# Mutating a minibinder against a bacterial phytanoyl-CoA dioxygenase

Target, phytanoyl-CoA dioxygenase: MKPNGLGTFPVRFPSPDEPGDVGWHVDASFGTDNPDFMQWRVNVKSRGRALLMLFLFSDVGELDAPTKVRKGSHRAIARQLLPAGEDGLTLGELAADGFASTAGCEEVLATGEAGTVYLCHPFLVHSAQPHRGTRPRFMAQPALLPKGEFDPALPPSPVQIAIRRAIGMEL

Starting binder, 78 residues: MDWIIDIRIEDGRAEAYFYEDEEDDEDNDLRIRLREENGIVKVKYKFKGDEEFTKTPQEFPAEEVDKFFDLKFKINLN

In the starting complex, the binder's strand 6 (residues 70–74) paired with the target strand carrying Val117 and Leu119, beside a hydrophobic surface formed by the target's Leu51, Met53 and Phe55. The binder's strand 2 ran along the target's Leu144–Lys147 loop. Nothing was measured in the lab: structures and outcomes alike came from computational prediction.

Each mutant was made from, and compared with, the best design so far, called the parent sequence.

## Y19F/F47Y

With Y19F/F47Y, the complex was predicted to form about as readily as with the parent sequence. On the binder's strand 2, Phe19 lay against the target's Lys147 just as Tyr19 had. On strand 4, Tyr47 lost the contact Phe47 had made with the target's Met1. Neither mutation was kept.

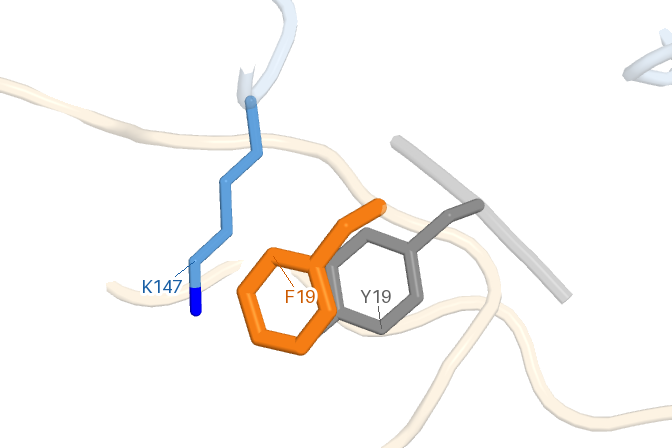
Y19F beside Lys147, with the old side chain gray, the new one orange and the target blue. Dashes in these pictures mark polar contacts in a single prediction; only those that persist from model to model count as bonds in the text.

## K48Y

The K48Y mutant was modelled as engaging the target about as strongly as the parent sequence. Lys48, in a binder loop, only grazed the target's Met1, and the tyrosine found no lasting partner. It was dropped.

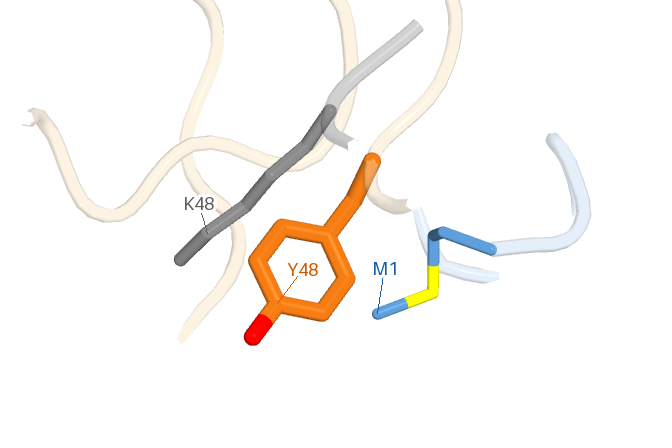
K48Y and the target's Met1.

## Y19F

With Y19F alone, estimated affinity was close to that of the parent sequence. Either ring rested on the target's Lys147, so the hydroxyl appeared dispensable. A new salt bridge from the binder's Glu22 to that lysine brought no evident gain, and Tyr19 stayed.

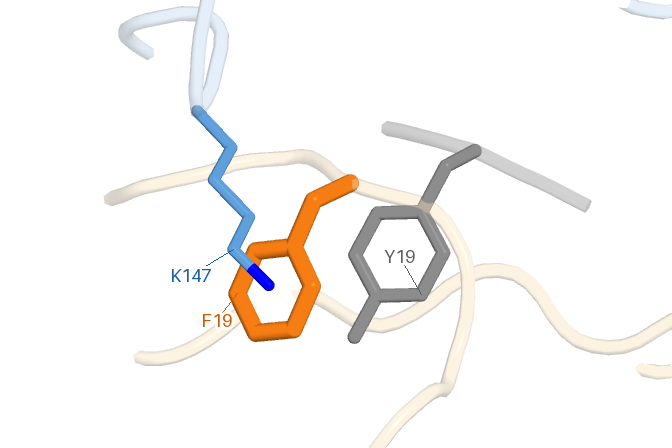
Y19F next to the target's Lys147.

## K48T

K48T was predicted to leave binding essentially unchanged. Like tyrosine, threonine gave up the glancing contact with the target's Met1, suggesting that this loop position contributed little. The starting design remained the parent sequence.

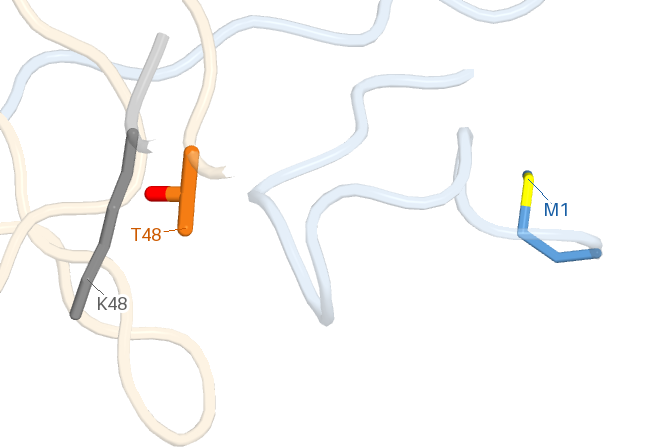
K48T and the target's Met1.

## D70L

Upon D70L, the modelled complex formed far more readily. Asp70, at the start of the binder's strand 6, had made a salt bridge with the target's Lys71. Leucine instead settled against the target's Val108, Tyr118, Cys120 and Leu124, a largely nonpolar patch better suited to a hydrocarbon than to a carboxylate.

The binder's neighbouring Phe69 moved too. It left the target's Val69, Val108 and Ala110, gained a backbone hydrogen bond with His121, and sat among Leu51, Cys120, His121, Pro158, Val159 and Ala162. The gain probably came from seating both side chains well. D70L was carried forward.

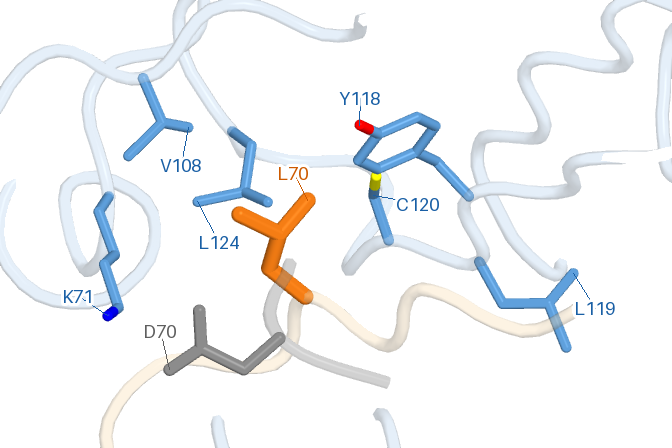
D70L among the target's Lys71, Val108, Tyr118, Cys120 and Leu124.

## F69R/K72I

The F69R/K72I mutant was predicted to engage the target far less strongly than the parent sequence. Arg69 abandoned the phenylalanine's pocket and the backbone bond to the target's His121, lying instead against His74, near the like charge of Arg165. On strand 6, Ile72 kept contact with the target's Tyr118 but lost Thr116. The binder's Phe18 also lost backbone bonds to the target's Leu145–Lys147 loop.

The vacated pocket and charge repulsion were plausible causes, although the two mutations were not separated. Both were discarded.

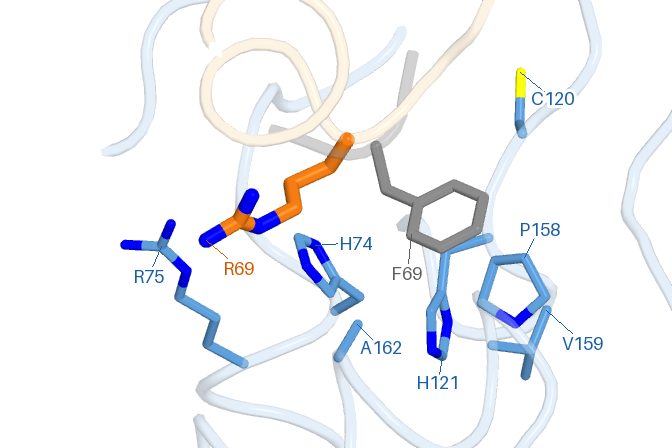
F69R with the target's His74, Cys120, His121, Pro158, Val159 and Ala162.

## F73Y

For F73Y, estimated affinity was lower than that of the parent sequence. The binder's Phe73, on strand 6, had covered the target's Val117 and Leu119. Tyrosine preserved the backbone bond to Val117 but lost both side-chain contacts, and the binder's Leu34 also came off Leu119. A hydroxyl is costly to bury without a partner, which may explain the poor fit. The mutation was not retained.

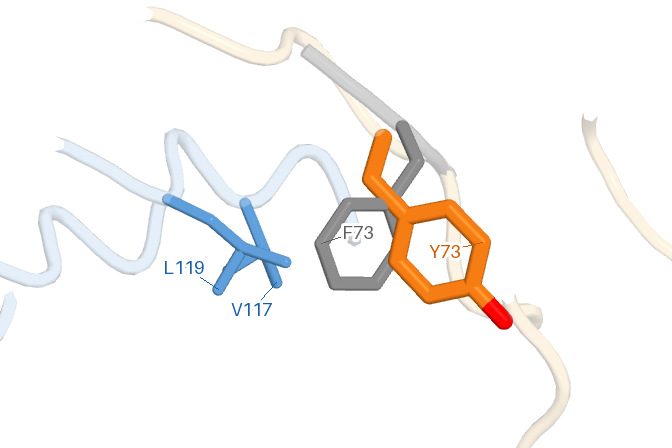
F73Y beside the target's Val117 and Leu119.

## F69L

F69L was predicted to make a poorer binder than the parent sequence. Of the phenylalanine's contacts, leucine kept only the target's Cys120, and the backbone bond to His121 disappeared. Hydrophobicity alone seemed insufficient: the pocket apparently suited a broad aromatic ring, which neither leucine nor arginine supplied. Phe69 stayed.

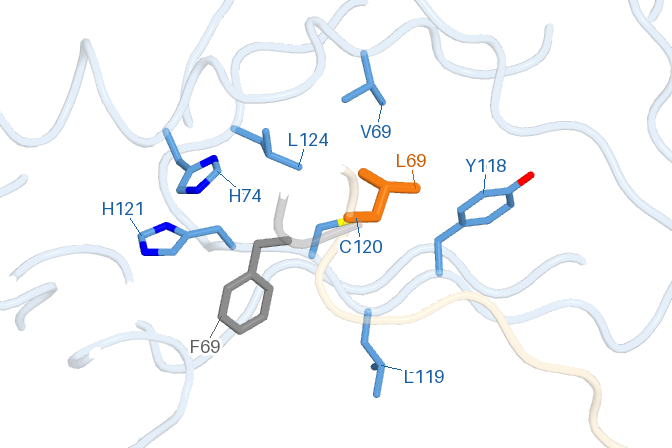
F69L near the target's Tyr118, Cys120, His121 and Leu124.

## D11G/F73M

With D11G/F73M, the complex was computed to form more readily. Binder position 11, in a loop, made no lasting target contact as either residue. Met73 retained the backbone bond to the target's Val117 and the packing on Val117 and Leu119. Around it, the binder's Ile32 replaced Ile5 and Leu34 against Leu119, while Phe18 reached the target's Pro158.

Flexible, nonpolar methionine may have allowed better packing where tyrosine had not, and glycine may have eased the loop's turn. Neither was tested alone, so the credit remained shared. Both entered the parent sequence.

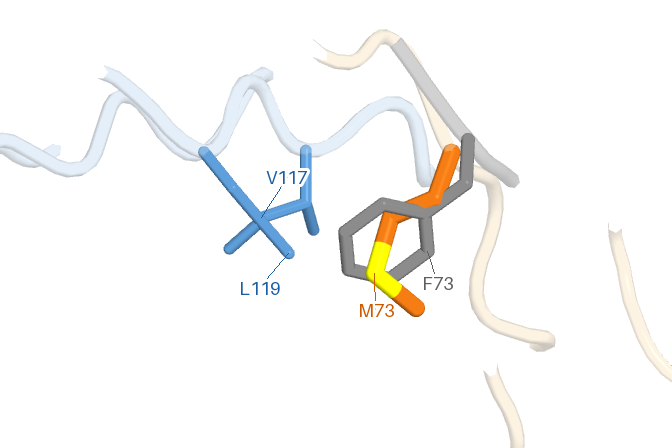
F73M against the target's Val117 and Leu119.

## Y17L

The Y17L mutant was predicted to engage the target about as strongly as the parent sequence. On the binder's strand 2, Tyr17 had leaned on the target's Lys147, which leucine only brushed. That contact seemed to matter little, and the mutation was set aside.

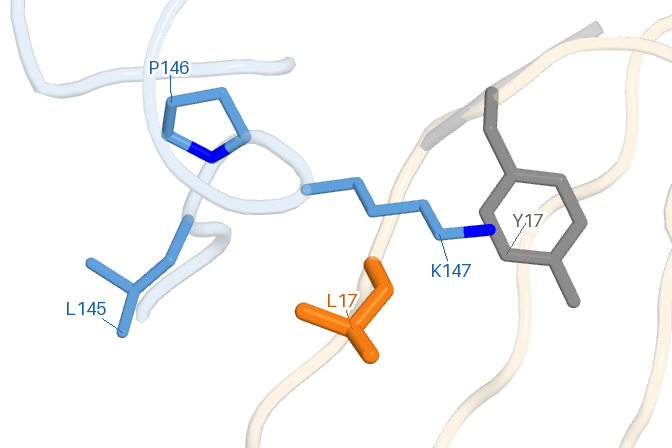
Y17L near the target's Leu145, Pro146 and Lys147, with the old binder superposed on the new pose.

## E15R/L71E

For E15R/L71E, estimated affinity fell far below that of the parent sequence. On strand 2, Glu15 had skimmed the target's Leu145, and arginine made only similarly faint contacts with Pro142, Ala143 and Leu145. On strand 6, Glu71 kept the backbone bond to the target's Leu119, but the binder's Ile32 lost its hold on that residue.

These small changes did not explain so large a drop. A carboxylate beside hydrophobic Leu119 was a reasonable suspect, though arginine could not be ruled out. Neither mutation was kept.

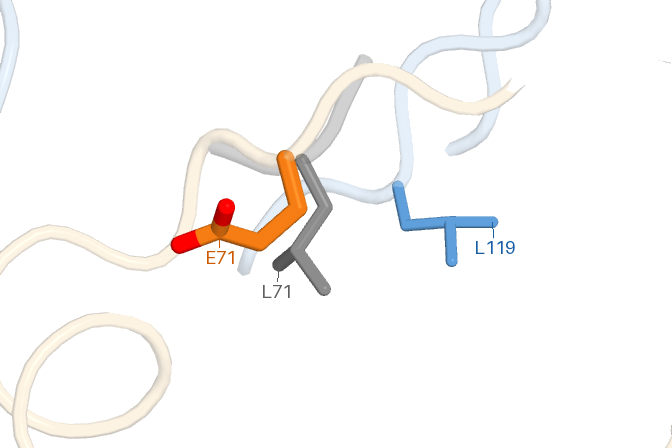
L71E beside the target's Leu119.

## D66Q

D66Q was predicted to leave binding about the same. In the binder's helix, glutamine replaced the salt bridge to the target's Arg165 with a hydrogen bond, while the binder's Glu63 formed its own salt bridge to that arginine, perhaps compensating. Asp66 was retained.

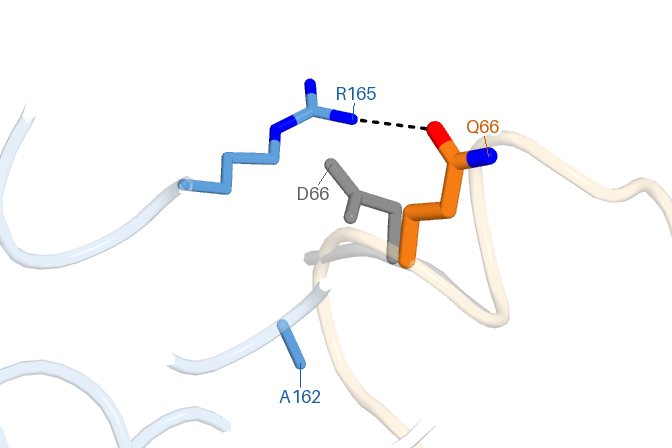
D66Q with the target's Ala162 and Arg165.

## E10D

Upon E10D, the modelled complex formed about as readily as before. Neither acid made a lasting target contact from the binder's strand 1, so the shorter side chain had little to alter. The parent sequence stood.

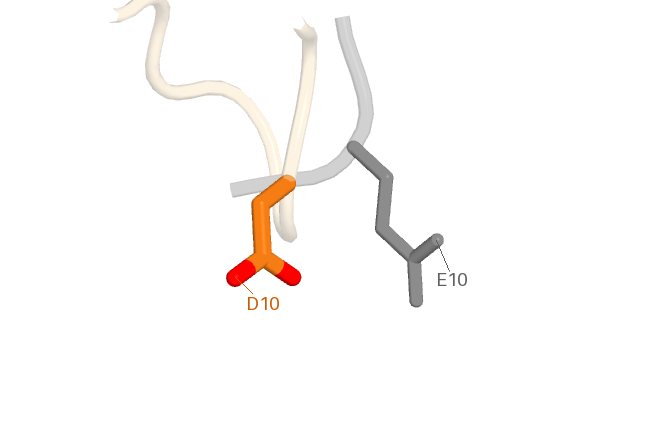
E10D, with no target residue close enough to be drawn.

## L77F

The L77F mutant was computed to engage the target about as strongly as the parent sequence. In the binder's tail, leucine had touched the target's Phe57, Ala114 and Gly115. Phenylalanine traded Ala114 for Phe55 and Val117, but the binder's Leu30 came off Phe55 and Ile75 off Gly115. The larger ring seemed merely to redistribute the packing, and was not kept.

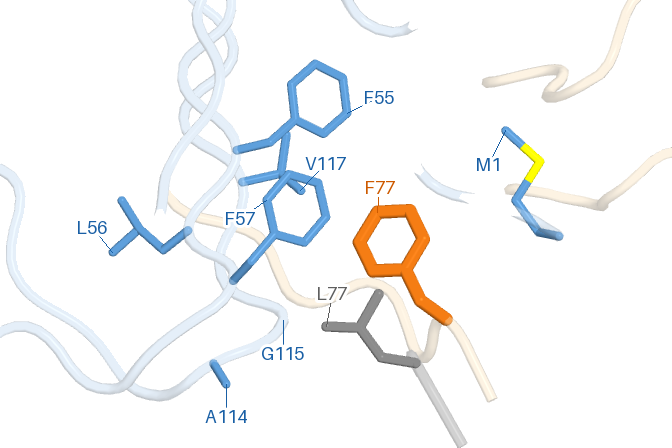
L77F among the target's Phe55, Phe57, Ala114, Gly115 and Val117.

## E15Y

For E15Y, estimated affinity was higher than that of the parent sequence. Where glutamate had only skimmed the target's Leu145, tyrosine packed against it. Nearby, the binder's Ile7 gained contact with the target's Leu144, and Ala16 replaced Ile5 against Leu51. A ring probably offered Leu145 a better nonpolar face than glutamate or arginine had. E15Y was carried forward.

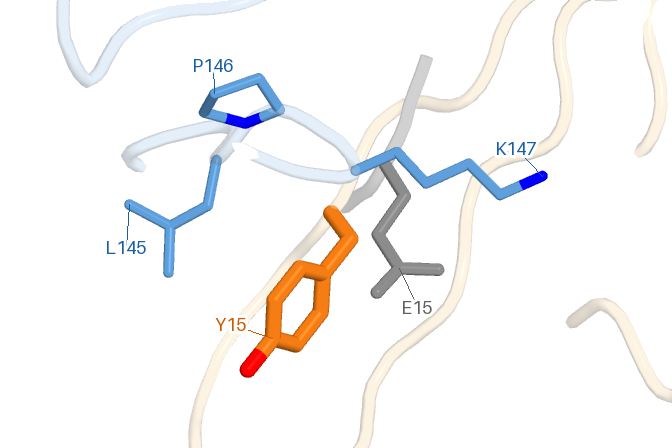
E15Y beside the target's Leu145, Pro146 and Lys147.

## The final design

The best design combined D11G/E15Y/D70L/F73M. It was predicted to bind far better than the start, with a confidently modelled interface.

Final binder: MDWIIDIRIEGGRAYAYFYEDEEDDEDNDLRIRLREENGIVKVKYKFKGDEEFTKTPQEFPAEEVDKFFLLKMKINLN

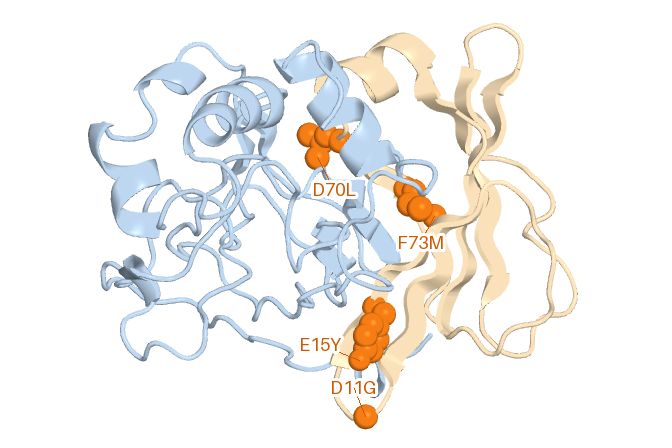
The final complex, with the target pale blue, the binder pale orange and the side chains that differ from the start as orange spheres.

## What this target wants

The predictions favored a binder strand paired with the target's Val117 and Leu119 and lined with well-fitted nonpolar side chains. At binder position 69, they favored phenylalanine, reaching the target's Cys120, His121, Pro158 and Val159. At 70, leucine against the target's Cys120 and Leu124 far outperformed a salt-bridging aspartate. Binder position 73 suited methionine or phenylalanine over the target's Val117 and Leu119, and position 15 suited tyrosine on its Leu145.

They argued against leucine at binder position 69 and tyrosine at 73. Charges at 69 and 71 also looked best avoided, although that evidence came from double mutants. The substitutions tried at binder positions 10, 17, 19, 47, 48, 66 and 77 made little predicted difference.